# Interface edits to a minibinder against an Smr domain-containing protein

The target was an Smr domain-containing protein.

Target sequence: MNKYIQKPQCIIDLHGYTVSDTEEVLSELIAENQYSHVRIITGKGLNSENGPVLGDFVKAYLNRRNIRYNQSKIQDGGEGALEVFLSSKN

Starting binder: QYDTKKDVANLKIAIAIAEEGKKKGESRKAARIAFKYADNMTNPEAKHNARKNLLKLIIIAAKGPPTPKEQAELTARVIKDLKALLKKIQ

Here is the predicted structure of the unmutated complex.
Amino acid sequence: MNKYIQKPQCIIDLHGYTVSDTEEVLSELIAENQYSHVRIITGKGLNSENGPVLGDFVKAYLNRRNIRYNQSKIQDGGEGALEVFLSSKN
Amino acid sequence: QYDTKKDVANLKIAIAIAEEGKKKGESRKAARIAFKYADNMTNPEAKHNARKNLLKLIIIAAKGPPTPKEQAELTARVIKDLKALLKKIQ
Repeated sequence: MNKYIQKPQCIIDLHGYTVSDTEEVLSELIAENQYSHVRIITGKGLNSENGPVLGDFVKAYLNRRNIRYNQSKIQDGGEGALEVFLSSKN
Repeated sequence: QYDTKKDVANLKIAIAIAEEGKKKGESRKAARIAFKYADNMTNPEAKHNARKNLLKLIIIAAKGPPTPKEQAELTARVIKDLKALLKKIQ
């Protein structure tokens, strides 16, 4: 039995995006401040032009902004996805 | 400083791309492309408005992908709001 059912408010599939396009989408997601929990799919890079680089970029982007995130569970995307937790603007 | 002619031109292109995407049933793909044109806008308020509306077409609600009818309705609302922005800045 899964005691910790966690559902994001939205999912953004960025696998296959360039780093530049990813940065702009992330900046707007944060600026809109509409969501407190977003799942971001970055892909693992096995067959992606920007695979592992994109995941590392998103983590660095979030770390620089002090935004909390966790690696997604395997059923939710594993190493190819991040659970991102945004707070409301204060 | 801000370049209104550039902003109007980019917004018109973004709207045209979203309209073609709606017609073809490819709204998410079209929104990804249209977002780049909104990103080129120079006025920060207008840029944010355009980007946040196009972001609605890029994201996937946690309940799952929308039906074709739901996607078409959302796309129509996004296009309406982008056209309202265009009227405001012209």

All structures were computed, and every effect on binding is a prediction drawn from them, not a measurement.

## Step 1: Ala62Phe

Ala62Phe, in a binder loop, gave a large predicted loss against the starting design. Ala62 had rested against target Gln9, and with phenylalanine the binder could not be placed reliably. The site may have had too little room for a ring.

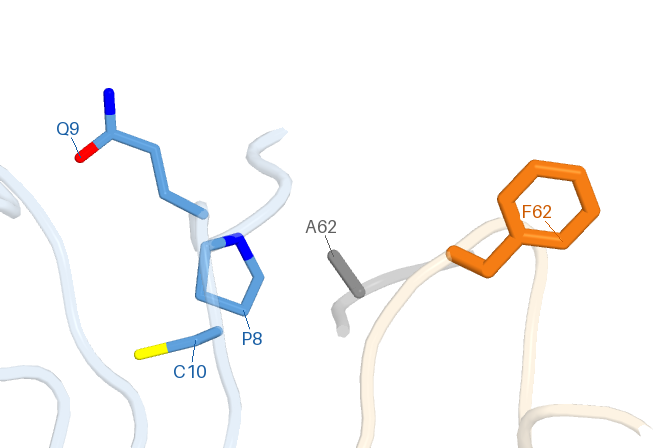
Ala62Phe overlaid on the earlier pose, with the old side chain gray, the new one orange and target Pro8, Gln9 and Cys10 blue. These views use one predicted model apiece and draw its polar contacts as dashes; a bond that most other predictions lack is treated as absent in the text.

## Step 2: Arg51Lys

The predicted effect of Arg51Lys, in helix 3, was strongly negative. Arg51 had formed salt bridges with target Glu24 and Glu28 and hydrogen bonds to Ser27 and the Glu24 backbone. Lysine kept the charge but yielded no trustworthy complex, suggesting that this network needed arginine's broad guanidinium group.

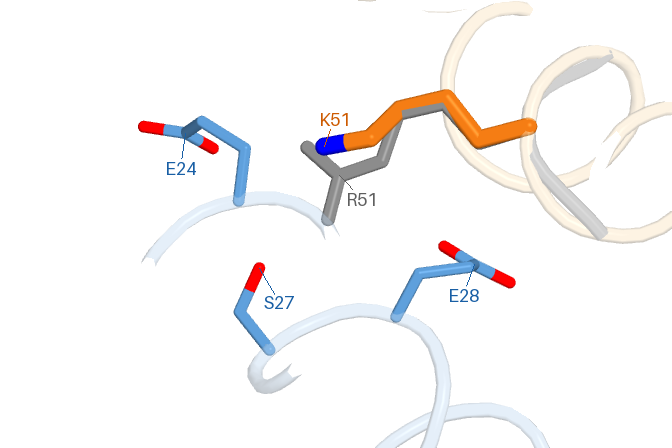
Arg51Lys overlaid on the earlier pose, with target Glu24, Ser27 and Glu28.

## Step 3: Arg32Tyr

Arg32Tyr, in helix 2, brought a large predicted loss. Arg32 had hydrogen-bonded to the backbone of target Gly16 and lain against Tyr17. With tyrosine the binding mode became uncertain, perhaps because a rigid, neutral ring could not reproduce that arrangement.

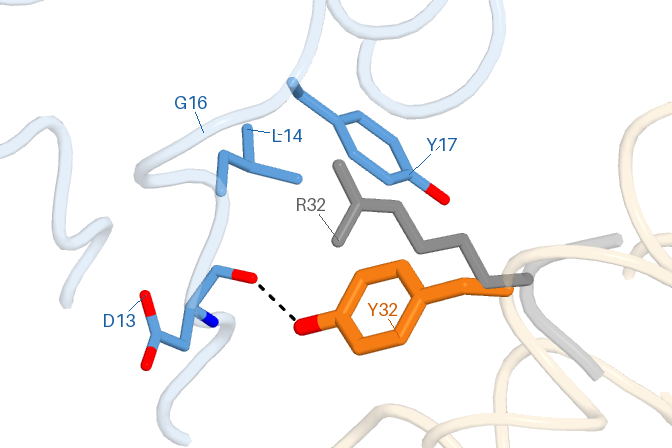
Arg32Tyr with target Asp13, Leu14, Gly16 and Tyr17.

## Step 4: Ala61Pro

The loop edit Ala61Pro produced a predicted gain and was carried forward. Both alanine and proline only grazed target Gln9, so their contacts did not explain it. Proline restricts the backbone and may have steadied the loop in a shape that suited the target.

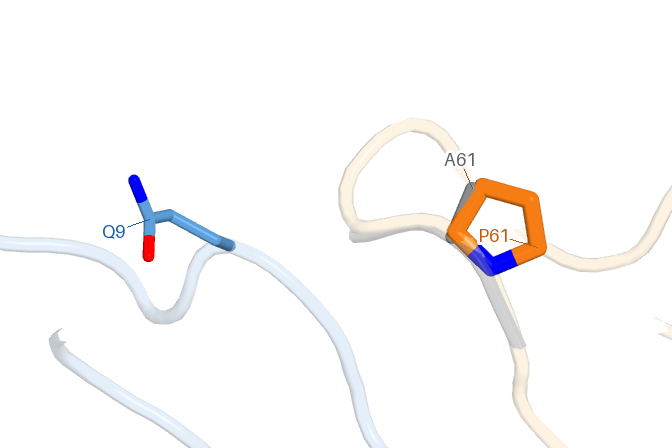
Ala61Pro beside target Gln9.

## Step 5: Arg32Tyr with Pro61 present

On the new background, Arg32Tyr had a negative predicted effect and was dropped. Tyrosine hydrogen-bonded to the backbone of target Asp13 and sat against Leu14 and Tyr17, but the bond to Gly16 was gone. The new contacts apparently did not make up for that bond or for arginine's charge.

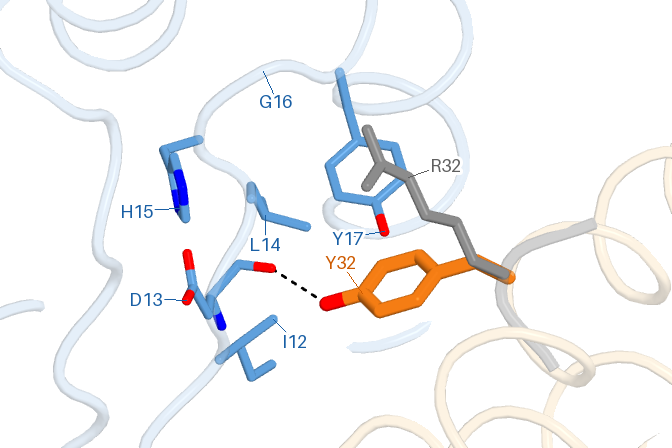
Arg32Tyr with target residues Ile12 through Tyr17.

## Step 6: His48Arg

A large predicted loss followed His48Arg in helix 3. Histidine had hydrogen-bonded to target Glu28, whereas arginine formed salt bridges with Glu28 and Glu32, and both touched Ala31. These seemingly favorable contacts left the result unexplained: added salt bridges did not guarantee a better design.

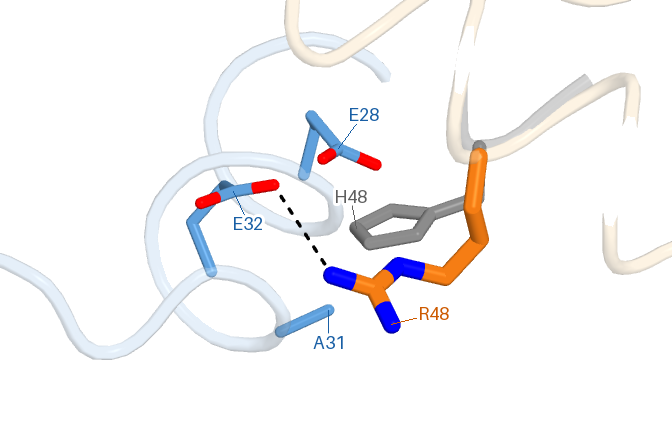
His48Arg with target Glu28, Ala31 and Glu32.

## Step 7: Ile60Lys

For Ile60Lys, in the loop, the predicted effect was sharply negative. Ile60 had met target Ile11 through both packing and a backbone-to-backbone hydrogen bond. The variant had no dependable placement, plausibly because charged lysine was a poor partner for a hydrophobic residue.

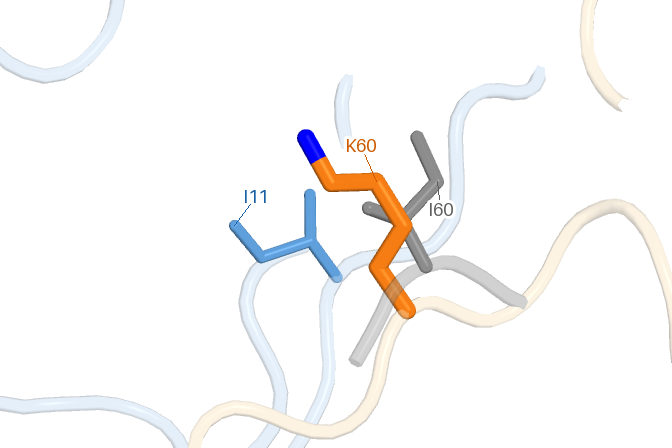
Ile60Lys beside target Ile11.

## Step 8: Ile60Leu

Ile60Leu led to a large predicted loss. Leucine kept the backbone hydrogen bond with target Ile11 but lost the packing, and a backbone bond between binder Ala62 and target Gln9 also disappeared. Hydrophobicity alone seemed insufficient, and isoleucine's branching near the backbone probably mattered.

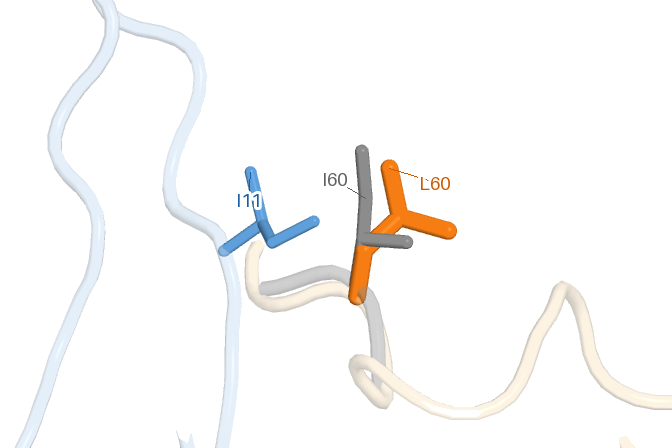
Ile60Leu beside target Ile11.

## Step 9: Leu55Arg

In helix 3, Leu55Arg had a strongly negative predicted effect. Leu55 had nestled against target Glu28 and Leu29, and arginine left the complex poorly defined. Despite the acidic residues nearby, this spot appeared to need nonpolar packing.

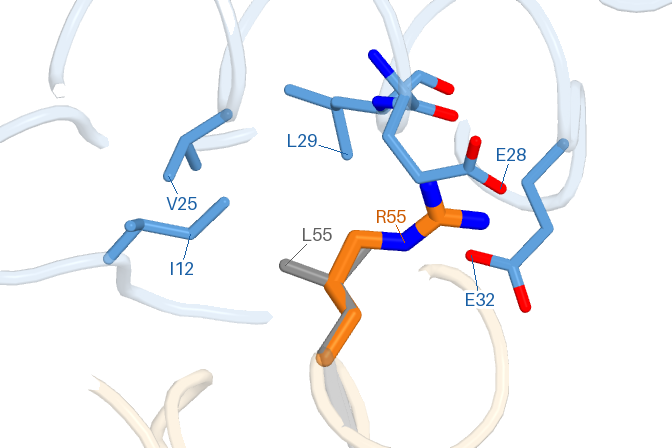
Leu55Arg overlaid on the earlier pose, with target Ile12, Val25, Glu28, Leu29 and Glu32.

## Step 10: Ala62Glu

Ala62Glu caused a large predicted loss. In the best design so far, Ala62 touched target Gln9 and shared a backbone hydrogen bond with it, while glutamate gave no reliable arrangement. Together with the phenylalanine result, this suggested a size limit, although charge may have contributed.

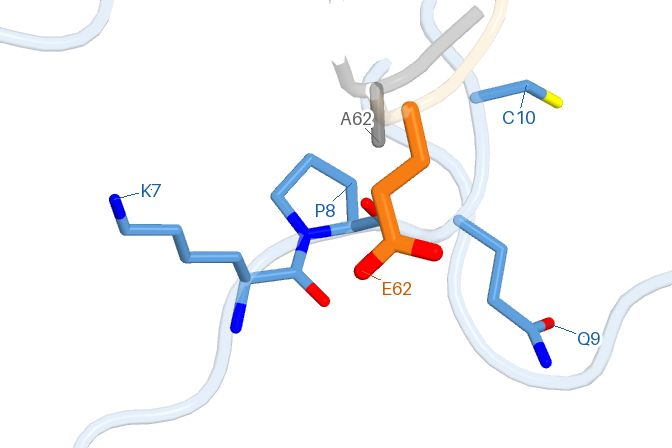
Ala62Glu overlaid on the earlier pose, with target Lys7, Pro8, Gln9 and Cys10.

## Step 11: Ile58Val

The predicted loss from Ile58Val, in helix 3, was large. Ile58 had only brushed target Ile12 and Tyr17, yet the shorter side chain left the binder without a convincing placement. Such light contacts did not account for the result; isoleucine may have supported the binder's own packing.

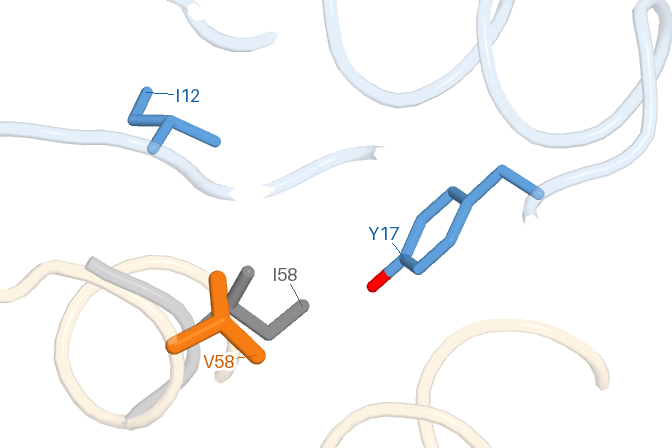
Ile58Val with target Ile12 and Tyr17.

## Step 12: Pro61Leu

Pro61Leu came out strongly negative in the prediction, so proline stayed. Pro61 had made only glancing contact with target Gln9, but with leucine the binder's position became uncertain. This fitted the idea that the residue acted through loop shape.

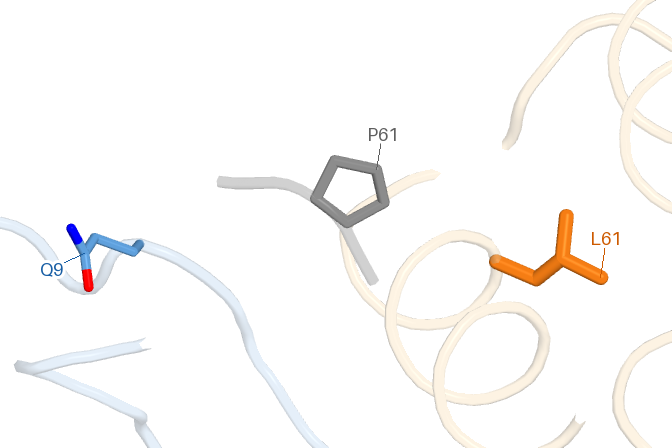
Pro61Leu overlaid on the earlier pose, beside target Gln9.

## Step 13: Lys36Arg

Lys36Arg, in helix 2, had a positive predicted effect and joined Pro61 in the best design so far. Arginine preserved the salt bridge to target Asp21, and binder Arg32 now paired with Asp21 too. Better charge pairing there may have outweighed the loss of lysine's packing and of the backbone bond between binder Ala62 and target Gln9.

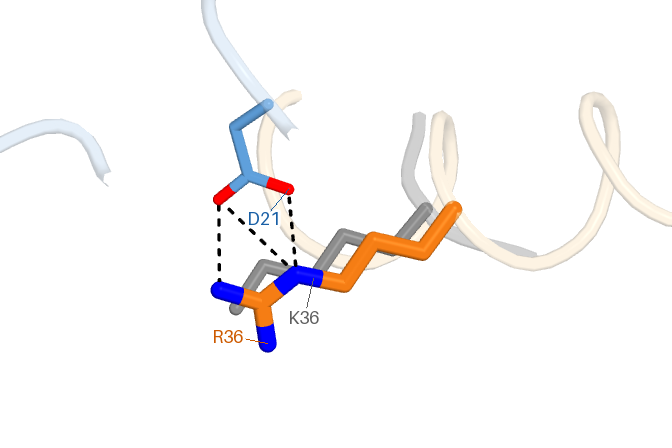
Lys36Arg beside target Asp21.

## Step 14: Arg77Glu

Arg77Glu, in helix 4, left predicted binding essentially unchanged and was not kept. Neither residue made lasting contact with the target, which probably explained why a charge reversal was tolerated.

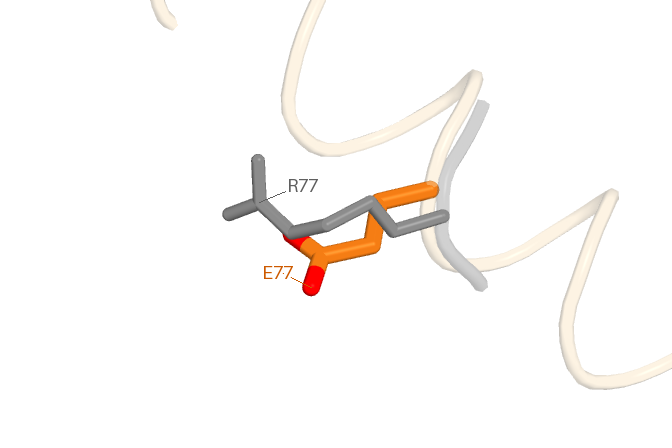
Arg77Glu, with no target residue near enough to be drawn.

## Step 15: Ile59Ala

The loop edit Ile59Ala resulted in a large predicted loss. Ile59 had fitted against target Cys10, Ile12 and Tyr35, and no credible complex emerged with alanine. A methyl group was probably too small to cover this largely hydrophobic patch.

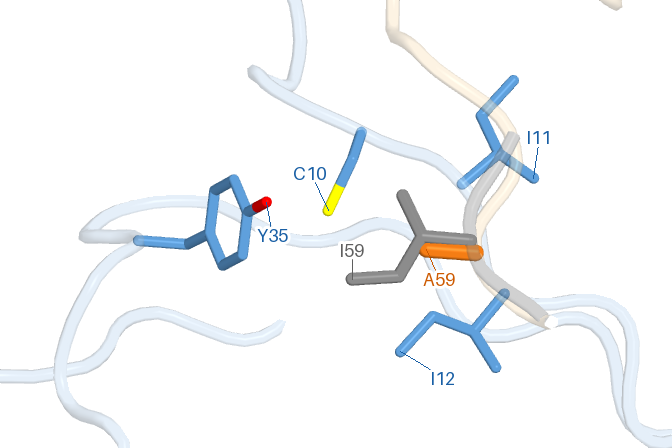
Ile59Ala overlaid on the earlier pose, with target Cys10, Ile11, Ile12 and Tyr35.

## Step 16: Asp39Ser

A predicted gain came from Asp39Ser in helix 2, and the edit was retained. Asp39 had held its negative charge close to target Glu24. Serine stayed in contact with Glu24 without that charge, so relief of repulsion was the likely reason.

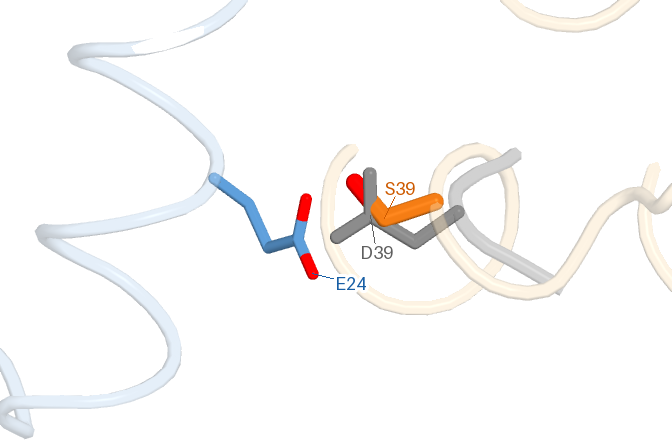
Asp39Ser beside target Glu24.

## Step 17: Ile58Phe

The predicted effect of Ile58Phe was negative. Ile58 had lightly touched target Ile12, Tyr17 and Val25, whereas phenylalanine pressed against Val25. Binder Arg32 traded its bonds to target Gly16 and Asp21 for a hydrogen bond to the Asp13 backbone, and binder Leu55 lost contact with target Glu28. The ring seemed to disturb its neighbors, and with valine also disfavored, the position appeared to need a close fit.

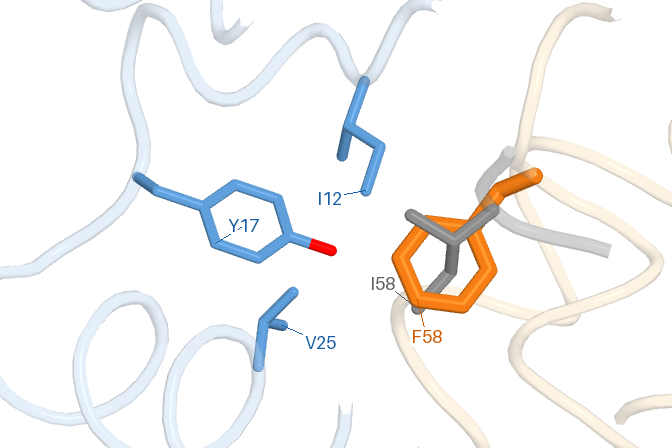
Ile58Phe with target Ile12, Tyr17 and Val25.

## Step 18: Lys52His

Lys52His, in helix 3, was about neutral in the prediction, and lysine stayed. Lys52 had only skimmed target Glu28 and Glu32. Histidine hydrogen-bonded to Glu32, which binder Leu55 now also touched. These contacts may merely have offset the loss of a positive charge near acidic residues.

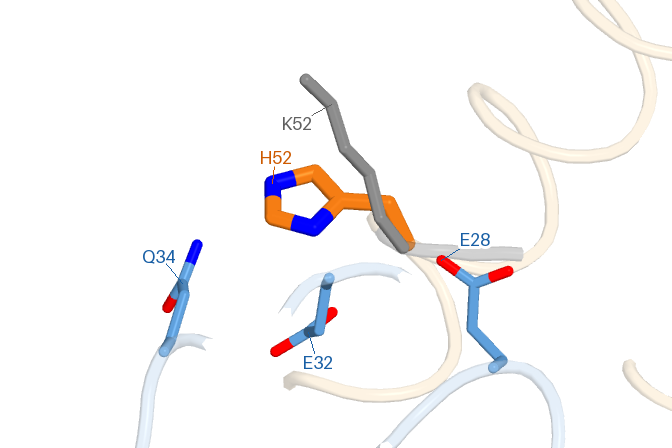
Lys52His with target Glu28, Glu32 and Gln34.

## Step 19: Phe35Tyr

Phe35Tyr, in binder helix 2, gave a large predicted loss. Phenylalanine had lain across target Glu24, Val25 and Glu28. Tyrosine still touched Glu24 and Val25 and added a hydrogen bond to the Glu24 backbone, but both it and binder Leu55 lost their packing against Glu28. Accommodating the hydroxyl probably cost more than the bond returned.

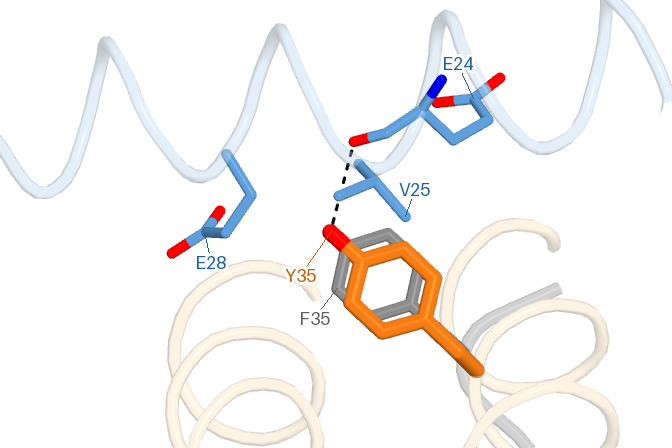
Phe35Tyr with target Glu24, Val25 and Glu28.

## The resulting design

The best design overall combined Lys36Arg, Asp39Ser and Ala61Pro. It showed a large predicted gain over the start, and its interface was modeled with confidence.

Final binder: QYDTKKDVANLKIAIAIAEEGKKKGESRKAARIAFRYASNMTNPEAKHNARKNLLKLIIIPAKGPPTPKEQAELTARVIKDLKALLKKIQ

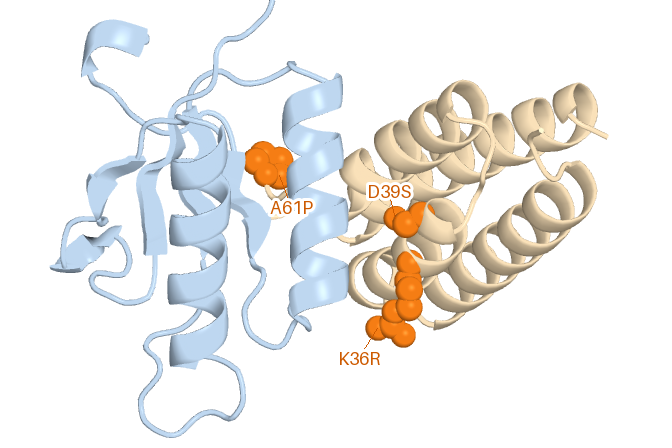
The final complex, with the target pale blue, the binder pale orange and the side chains that differ from the start as orange spheres.

## What this target wants from a binder

Along the target's acidic helix, the predictions favored well-placed binder arginines: Arg32 and Arg36 at target Asp21, and Arg51 at target Glu24, Ser27 and Glu28. Opposite target Glu24, neutral Ser39 was preferred to aspartate. Extra positive charge was not favored everywhere, since His48 and Leu55 both fared far better than arginine.

For packing, the predictions favored nonpolar side chains of particular shapes: binder Phe35 and Leu55 against the target helix, Ile59 against target Cys10, Ile12 and Tyr35, and Ile60 against target Ile11. Around these, they preferred isoleucine at binder position 58, rigid proline at 61 and small alanine at 62.

The predictions argued against bulk at binder position 62, tyrosine at 32, positive charge at 55 or 60, and a trimmed side chain at 59. They also argued against assuming that similar residues are interchangeable, because Arg51Lys, Ile60Leu, Ile58Val and Phe35Tyr each carried a large predicted loss.